The surface this binder covers is made of several helices and their neighbouring loops, with hydrophobic, polar and charged side chains all on offer. It belongs to a putative bacterial tRNA (cytidine(34)-2'-O)-methyltransferase, and the binder is a 64-residue minibinder with two helices. Every structure and binding effect described here comes from a model's predictions, and none should be taken as a laboratory result.

The target sequence is: MNWYSAKDISNAPAHDDAILSAGLNVVLIRPEIAPNAGNISRLCYASGTKLHIVGKPGFDIKTDSQFKRAAVDYWDRLDIKRYENFEEFENSIEMKPDGEKPGVILTSTNGRSLYFDYKYRPGDYIVFGPESSGIEASLLERHAASTVRIPLNSEVRSLNLSTACGIIVFHAIASIYHSSLI

The binder starts as: SSSADNEALYEDLEQKLAFIEQLIARREASGDGDDKTLEMLMEMRDEIQEFMEEVEEEMEEEEQ

Co-folded model of the target and the binder:
């Protein structure tokens, strides 16, 4: 074993190594805006988070220039899971080895929990809706106990989807990391 | 409620900025970090700072 060779170029982490990984998943339901999805893709890549897209995006992932520009340096390693609808996505979720199902956490302005009050666990799925409409009410009702929000109490500028994703995902990573330090 | 929520949001955003700064520092310390990822982290930091300024302005208006 040669951990002293961490300075050895052959043992250096690839530049696309995750900054910090908590085994999280981000789910975008019918993302509409290519730059938002591109930034979220880079956020996922940088944090070792898996990216899932449900339904038909408002842009072509394979050919959209703004999306490709966001991923230019990791395009060949980009692994995005695609699903036709939310039912197909939910059916794909595997039980964890300890017999627990990963959490499926829906983001909504009407979410029951503030995002920083929710208990995130490794393997959880954090779900964002289309920019124009958010997650549909019937789905929010079905998952009501696992809905989160960023508290916006006035005419504070609405957040870009990728910034909202970053706030929640980085909180979830930090929360899981601090829990693991026990 | 709205005033307490704004204060809680502001405090959490301060923690997120501190966390993002740690991620930025780790990328810079690696020496061979992805310039595009560092750019994204810095842009997110800037957007969060701008958002915090808007929240702070609202909190100041509530105090008047």
């Amino acid at each position: 074993m040669n951990w002293y060779s961490a300075k050895d170029i052959s043992n250096a982490p690839a530049h696309d190594d995750a900054i910090l990984s908590a085994g999280l998943n981000v789910v975008l339901i019918r993302p509409e805006i290519a730059p938002n999805a591109g930034n979220i893709s880079r956020l996922c890549y940088a944090s070792g988070t898996k990216l899932h897209i449900v339904g038909k995006p408002g842009f072509d992932i394979k050919t959209d220039s703004q999306f490709k520009r966001a991923a230019v340096d990791y395009w060949d390693r980009l692994d995005i899971k695609r699903y036709e609808n939310f039912e197909e996505f939910e059916n794909s979720i595997e039980m964890k080895p300890d017999g627990e199902k990963p959490g499926v956490i829906l983001t909504s302005t009407n979410g029951r929990s503030l995002y920083f009050d929710y208990k995130y666990r490794p393997g959880d799925y954090i779900v964002f809706g289309p920019e124009s409409s958010g997650i549909e009410a019937s789905l929010l009702e079905r998952h009501a106990a696992s809905t989160v929000r960023i508290p916006l109490n006035s005419e504070v500028r609405s957040l870009n989807l990728s910034t909202a994703c970053g706030i929640i995902v980085f909180h979830a990573i930090a929360s899981i990391y601090h829990s693991s330090l026990i | 409620s709205s005033s307490a929520d704004n204060e809680a949001l502001y405090e959490d955003l301060e923690q997120k900025l501190a966390f993002i700064e740690q991620l930025i520092a780790r990328r810079e310390a690696s020496g061979d970090g992805d310039d595009k990822t560092l750019e994204m982290l810095m842009e997110m930091r800037d957007e969060i700072q701008e958002f915090m300024e808007e929240v702070e302005e609202e909190m100041e208006e509530e105090e008047q």

Each step mutates the parent sequence, meaning the best design so far, and is judged against it. Mutations are always in the binder. The starting design has no dependable predicted position on the target, so its residues cannot be assigned contacts.

What happens when D12Y replaces an aspartate in the binder's first helix with tyrosine? Asp12 has no known partner, and the mutation trades its short, negatively charged side chain for a large aromatic one. The variant ranks worse than the parent sequence. Its placement is also uncertain, so there are no contacts to explain the loss, and Asp12 stays.

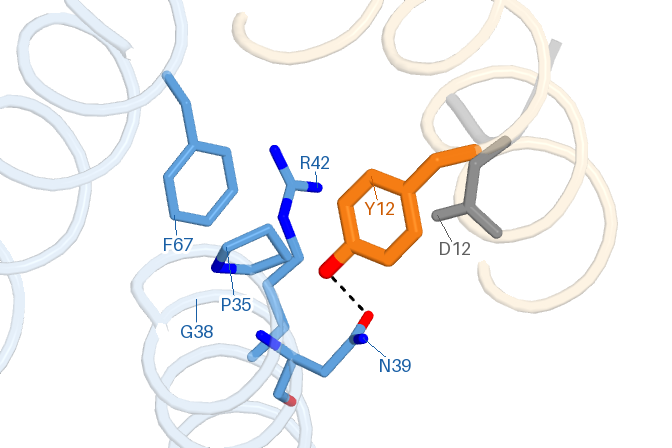
D12Y is shown near target Pro35, Asn39, Arg42 and Phe67, with the old binder laid onto the new pose and, as in all close-ups, the old side chain gray, the new one orange and target residues blue. In every panel, a dashed line is a polar contact in that particular model; some don't hold up in repeat predictions, and the text doesn't count them.

How does F19Y fare, further along the same helix? Phe19, whose contacts are likewise unknown, keeps its ring and gains a hydroxyl group. This design comes out behind in the prediction and still lacks a reliable pose. A hydroxyl can be costly to bury without a hydrogen-bond partner, but whether that happens here cannot be told.

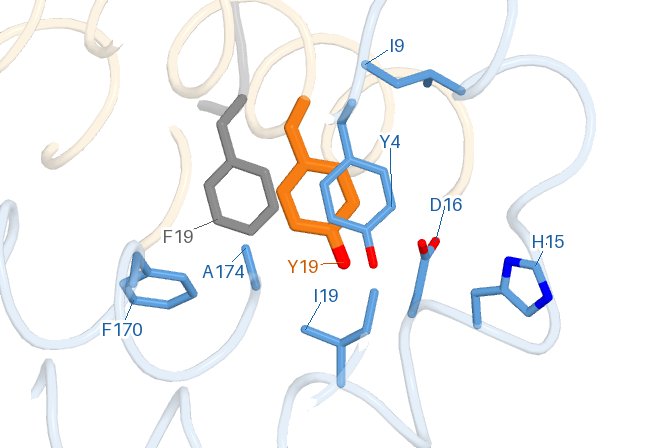
F19Y is shown with target residues including His15, Asp16, Ile19, Phe170 and Ala174.

What is the effect of E50A in the second helix? Glu50, with no established contacts, gives way to a small, neutral residue that generally suits helices. The mutation is predicted to be damaging. The complex remains poorly defined, so the loss cannot be traced to any particular interaction of the glutamate.

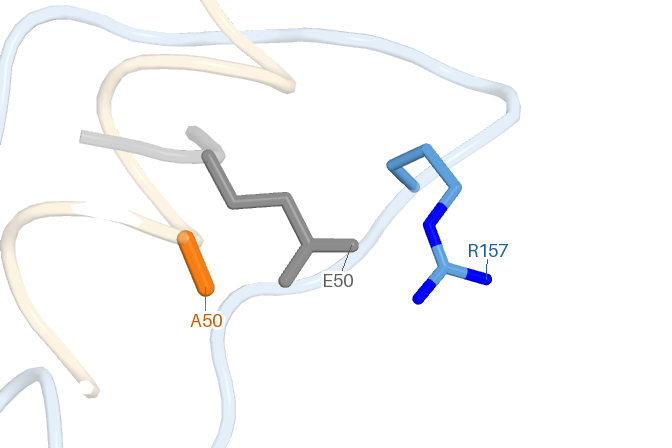
E50A is shown beside target Arg157.

Next door, what does F51W do? Phe51 cannot yet be paired with any target residue, and tryptophan enlarges its ring system while adding a hydrogen-bond donor. The result ranks worse. Extra aromatic surface brings no trustworthy pose, and the cause of the drop stays open.

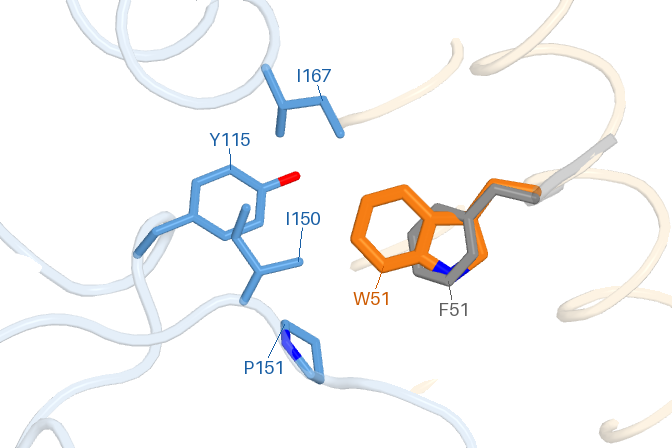
F51W is shown with target Tyr115, Ile150, Pro151 and Ile167, the old binder laid onto the new pose.

How does L41M compare with the parent sequence? Leu41 lies in the second helix, its partners undetermined, and methionine is similarly hydrophobic but unbranched and more flexible. In the prediction, the variant comes out behind. With neither design firmly placed, the contacts offer no explanation, and the leucine is retained.

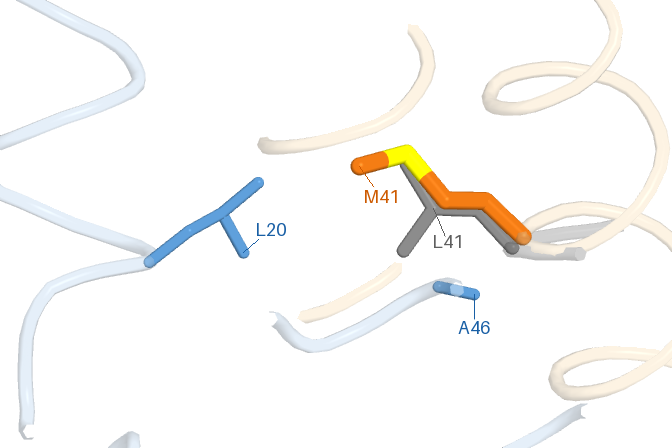
L41M is shown with target Leu20 and Ala46, the old binder laid onto the new pose.

What follows from L9D, early in the first helix? The mutation turns Leu9, a hydrophobic residue with no assignable contacts, into a charged one. It is predicted to be damaging, and the binder's position stays unresolved. Aspartate is a poor helix former and is costly to bury, either of which might contribute.

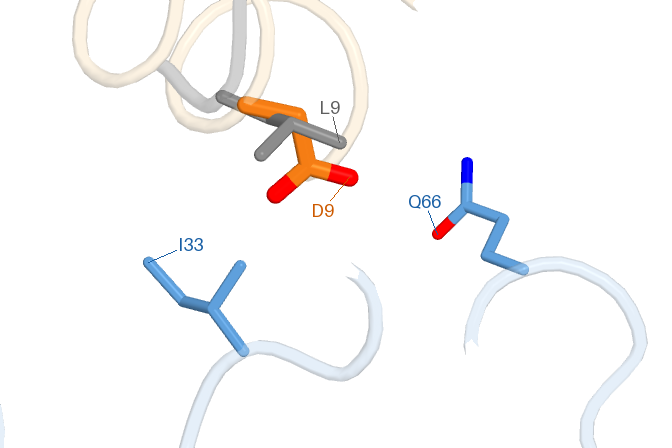
L9D is shown with target Ile33 and Gln66, the old binder laid onto the new pose.

How does position 12 respond to D12H? The aspartate, still without a known partner, becomes an imidazole ring that can donate or accept hydrogen bonds. Histidine ranks worse, as tyrosine did. Both replacements add bulk and remove a negative charge, but without a credible pose neither feature can be singled out.

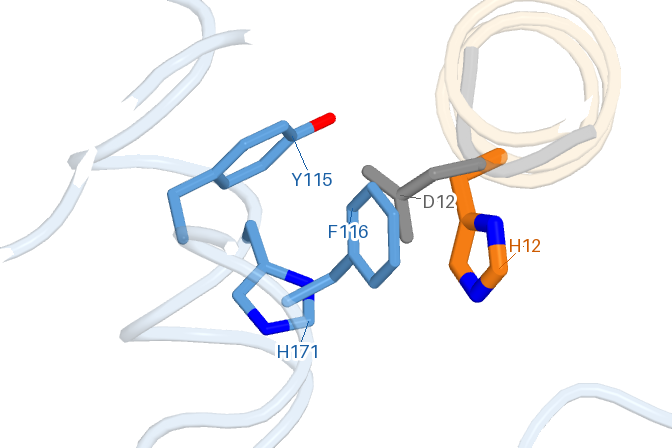
D12H is shown with target Tyr115, Phe116 and His171.

What about V55M, late in the second helix? Val55 has no defined contacts, and methionine offers a longer reach and usually sits more comfortably in a helix. The design comes out behind in the prediction. It too fails to settle on the target, leaving no structural account of the result.

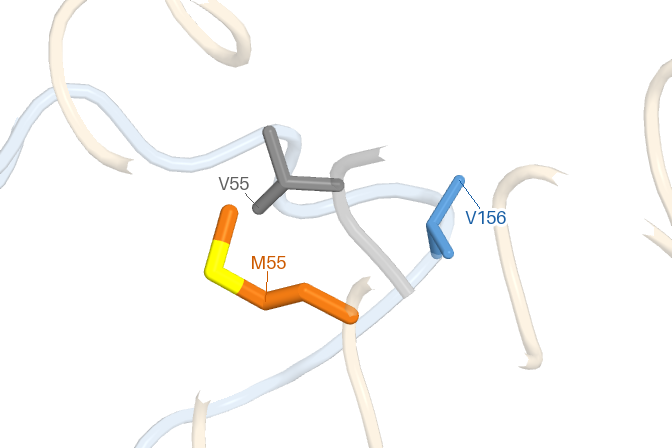
V55M is shown beside target Val156.

Where does F51S leave the design? This time the ring of Phe51, its surroundings on the target unknown, is exchanged for a small polar side chain. The mutation is predicted to be damaging and yields no dependable pose. Both a larger and a smaller residue have now lost to phenylalanine, which suggests that its size and character suit the position.

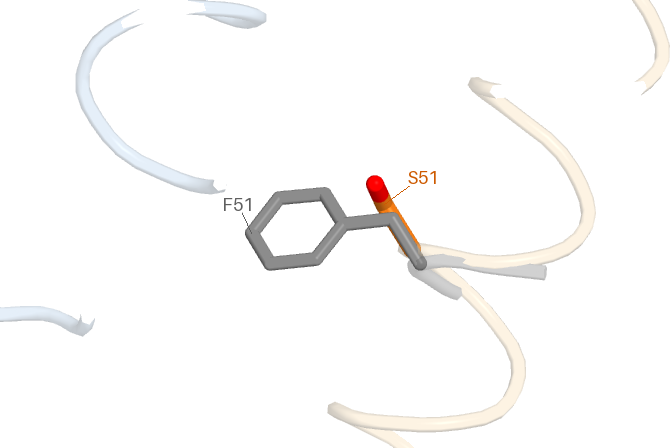
F51S is shown with the old binder laid onto the new pose and no target residue near enough to draw.

What does S1N do at the very start of the chain? Ser1 sits in a loop, with no partner identified, and asparagine is a somewhat larger polar residue. The variant ranks worse. Its placement is no more certain than before, so nothing at the interface accounts for this.

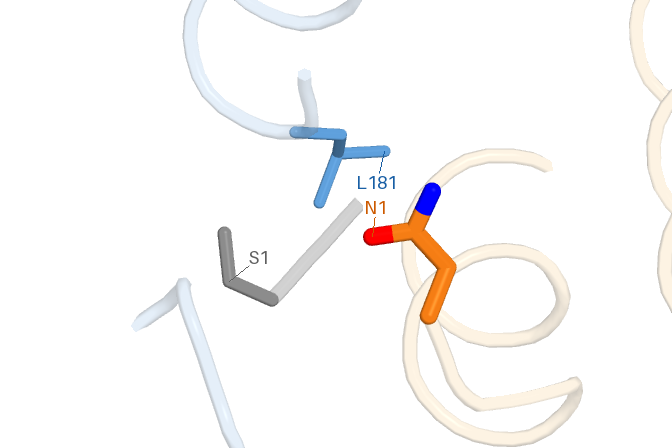
S1N is shown beside target Leu181, the old binder laid onto the new pose.

How does L9Y turn out? Leu9, still without assigned contacts, is replaced by a bulky aromatic residue with a polar tip. The prediction puts this variant behind the parent sequence, again with an unreliable pose. Two chemically very different substitutes have fallen short of leucine, though the models cannot say why.

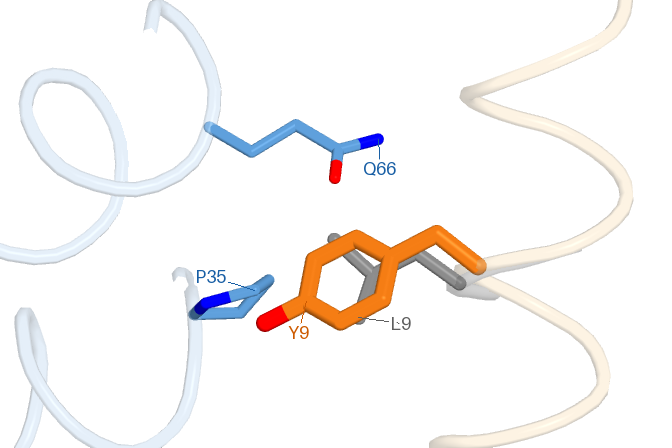
L9Y is shown with target Pro35 and Gln66, the old binder laid onto the new pose.

What happens with M44L, in the second helix? Met44 has no known partner, and leucine keeps its hydrophobic character in a shorter, branched form. This design ranks far better, and it has a pose that can be interpreted. Binder Leu44 rests against Gly166 and Phe170 of a target helix. Glycine has no side chain, so it probably leaves a shallow hollow beside the phenylalanine ring. Leucine may fill that space neatly while giving up less freedom of movement than methionine would. M44L is carried forward into the parent sequence.

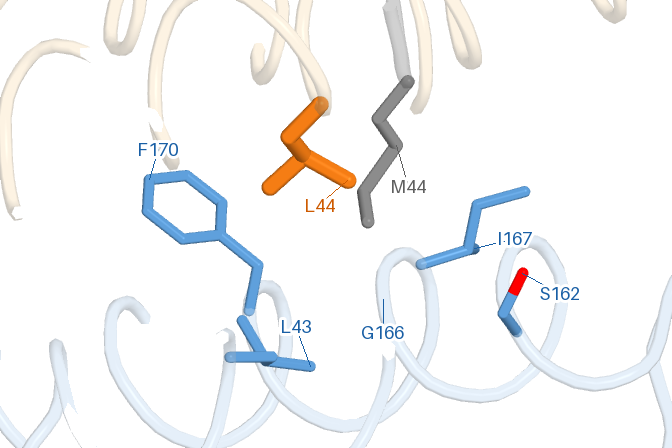
M44L is shown with target Leu43, Ser162, Gly166, Ile167 and Phe170.

One helical turn along, what does E47N do? Binder Glu47 only grazes target Ser162 and Thr163, and asparagine is shorter and uncharged. The variant comes out far ahead in the prediction. Asn47 itself makes just a light contact with Thr163. Elsewhere, binder Thr37 gains a backbone hydrogen bond with target Tyr74, while binder Arg27 loses a salt bridge to target Asp17.

These contacts do not fully explain so large a gain. One plausible reading is that glutamate brought a charge close to the interface with nothing to balance it, and that removing it lets the helix seat better. The parent sequence now carries M44L+E47N.

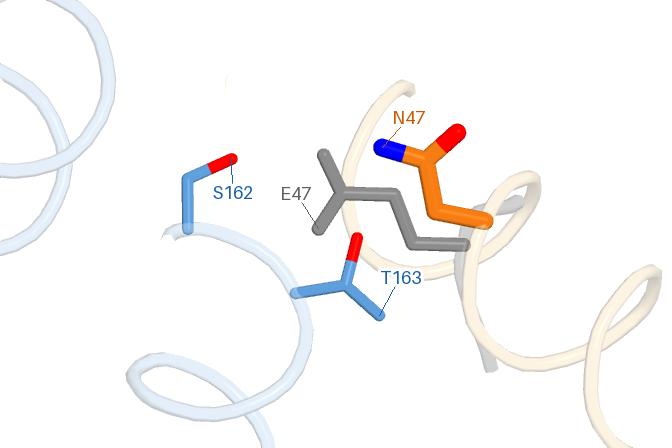
E47N is shown with target Ser162 and Thr163.

How does M40E fare in this new background? Binder Met40, in the second helix, lies against target Arg42 and Leu43, and the mutation puts a negative charge beside that arginine. It ranks worse. Glu40 does form a salt bridge with Arg42 and touches Ala46, and binder Gln22 picks up a contact with target Ala6. However, the contact with Leu43 disappears, as does the backbone hydrogen bond between Thr37 and Tyr74. The new ion pair apparently fails to repay the lost hydrophobic packing and the disturbance nearby, so Met40 stays.

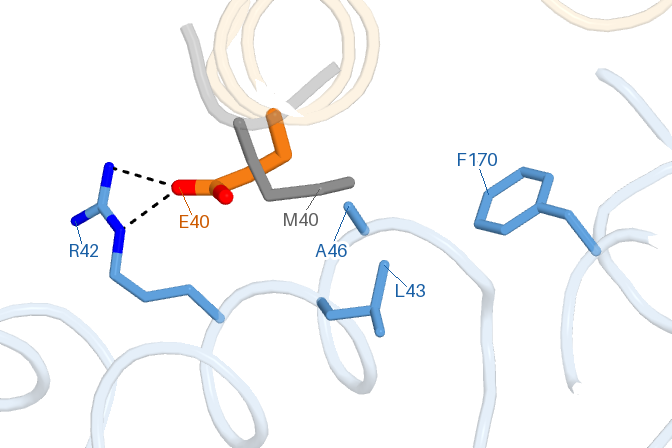
M40E is shown with target Arg42, Leu43, Ala46 and Phe170.

What comes of L9I? In the parent sequence, binder Leu9 now nestles among target Tyr115, Phe116 and Pro151, and isoleucine has the same atoms but branches closer to the backbone. The mutation is predicted to be severely damaging. Ile9 keeps Phe116 and Pro151 but no longer reaches Tyr115. Further along the helix, binder Asp12 loses its hydrogen bond to target His171, and binder Phe19 parts from target Ile19 and Ile173.

There are gains too: binder Arg26 hydrogen-bonds to the backbone of target Ala12, Asn47 hydrogen-bonds to target Thr163, and Glu54 forms a salt bridge with target Arg157. The pattern suggests that the binder shifts, trading central contacts for less useful peripheral ones. With aspartate and tyrosine also behind in the earlier background, position 9 seems to need leucine's shape as well as its hydrophobicity.

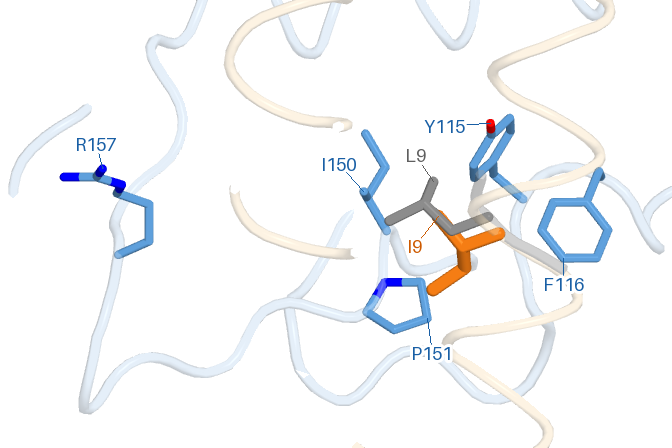
L9I is shown with target Tyr115, Phe116, Ile150, Pro151 and Arg157.

What does K36P do near the start of the second helix? Binder Lys36 touches Val72 and Tyr74 in a target loop and forms a salt bridge with Asp73, whereas proline is compact, rigid and uncharged. The mutation is predicted to be tolerated, ranking about level with the parent sequence. Pro36 retains only the Tyr74 contact. The salt bridge may be exposed to solvent and worth little, or proline, which often suits a helix's first turn, may offset its loss. With no clear gain, Lys36 is kept.

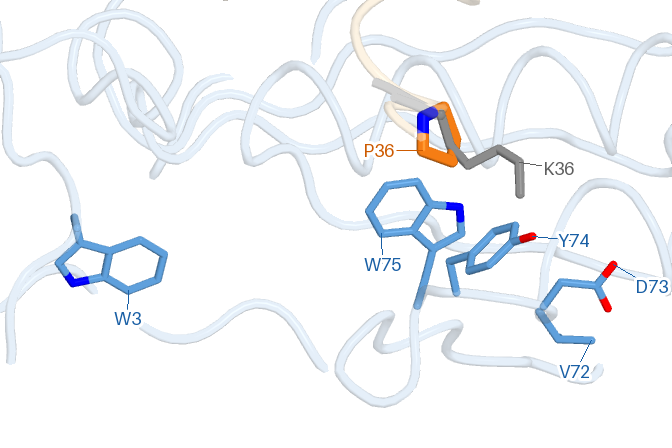
K36P is shown with target Trp3, Val72, Asp73, Tyr74 and Trp75.

The best design overall is therefore M44L+E47N, which ranks far better than the start and has a confidently predicted interface.

Its sequence is: SSSADNEALYEDLEQKLAFIEQLIARREASGDGDDKTLEMLMELRDNIQEFMEEVEEEMEEEEQ

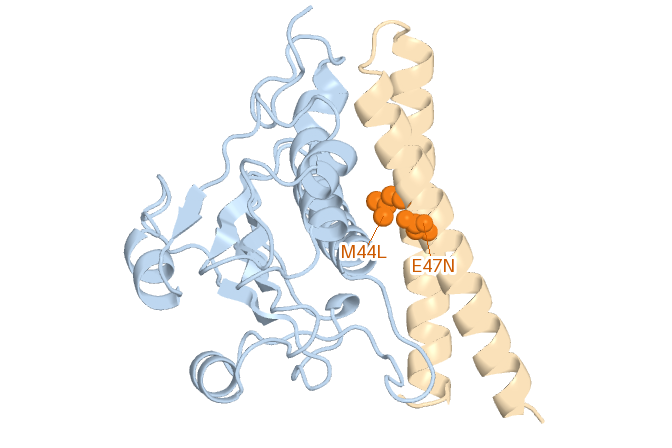
The whole final complex is shown with the target pale blue, the binder pale orange and the side chains that differ from the start as orange spheres.

For this target, the predictions favor a hydrophobic centre with closely matched shapes. Binder Leu44 fits against target Gly166 and Phe170, and that phenylalanine also meets binder Phe19, Leu23 and Leu41. Target Ile167 is covered by binder Leu13, Ile48 and Phe51, the last also reaching target Ile150, Leu152 and Leu159. Leucine is favored at binder position 9, beside target Tyr115, Phe116 and Pro151, and methionine over glutamate at position 40, beside target Arg42 and Leu43. Phenylalanine outranks the alternatives tried at positions 19 and 51, although those comparisons lack reliable poses.

Around that centre, the predictions favor a short, neutral asparagine over glutamate at binder position 47. In the final model, binder Asp12 hydrogen-bonds to target Tyr115 and His171, Lys16 to His171, and Thr37 to Tyr74. Binder Arg26 and Glu43 pair with target Asp16 and Arg42, though neither was tested, while the salt bridge from Lys36 appears dispensable. The changes to avoid, on these predictions, are altering the branching at position 9, putting a ring at position 12, and giving up hydrophobic packing at position 40 for a salt bridge.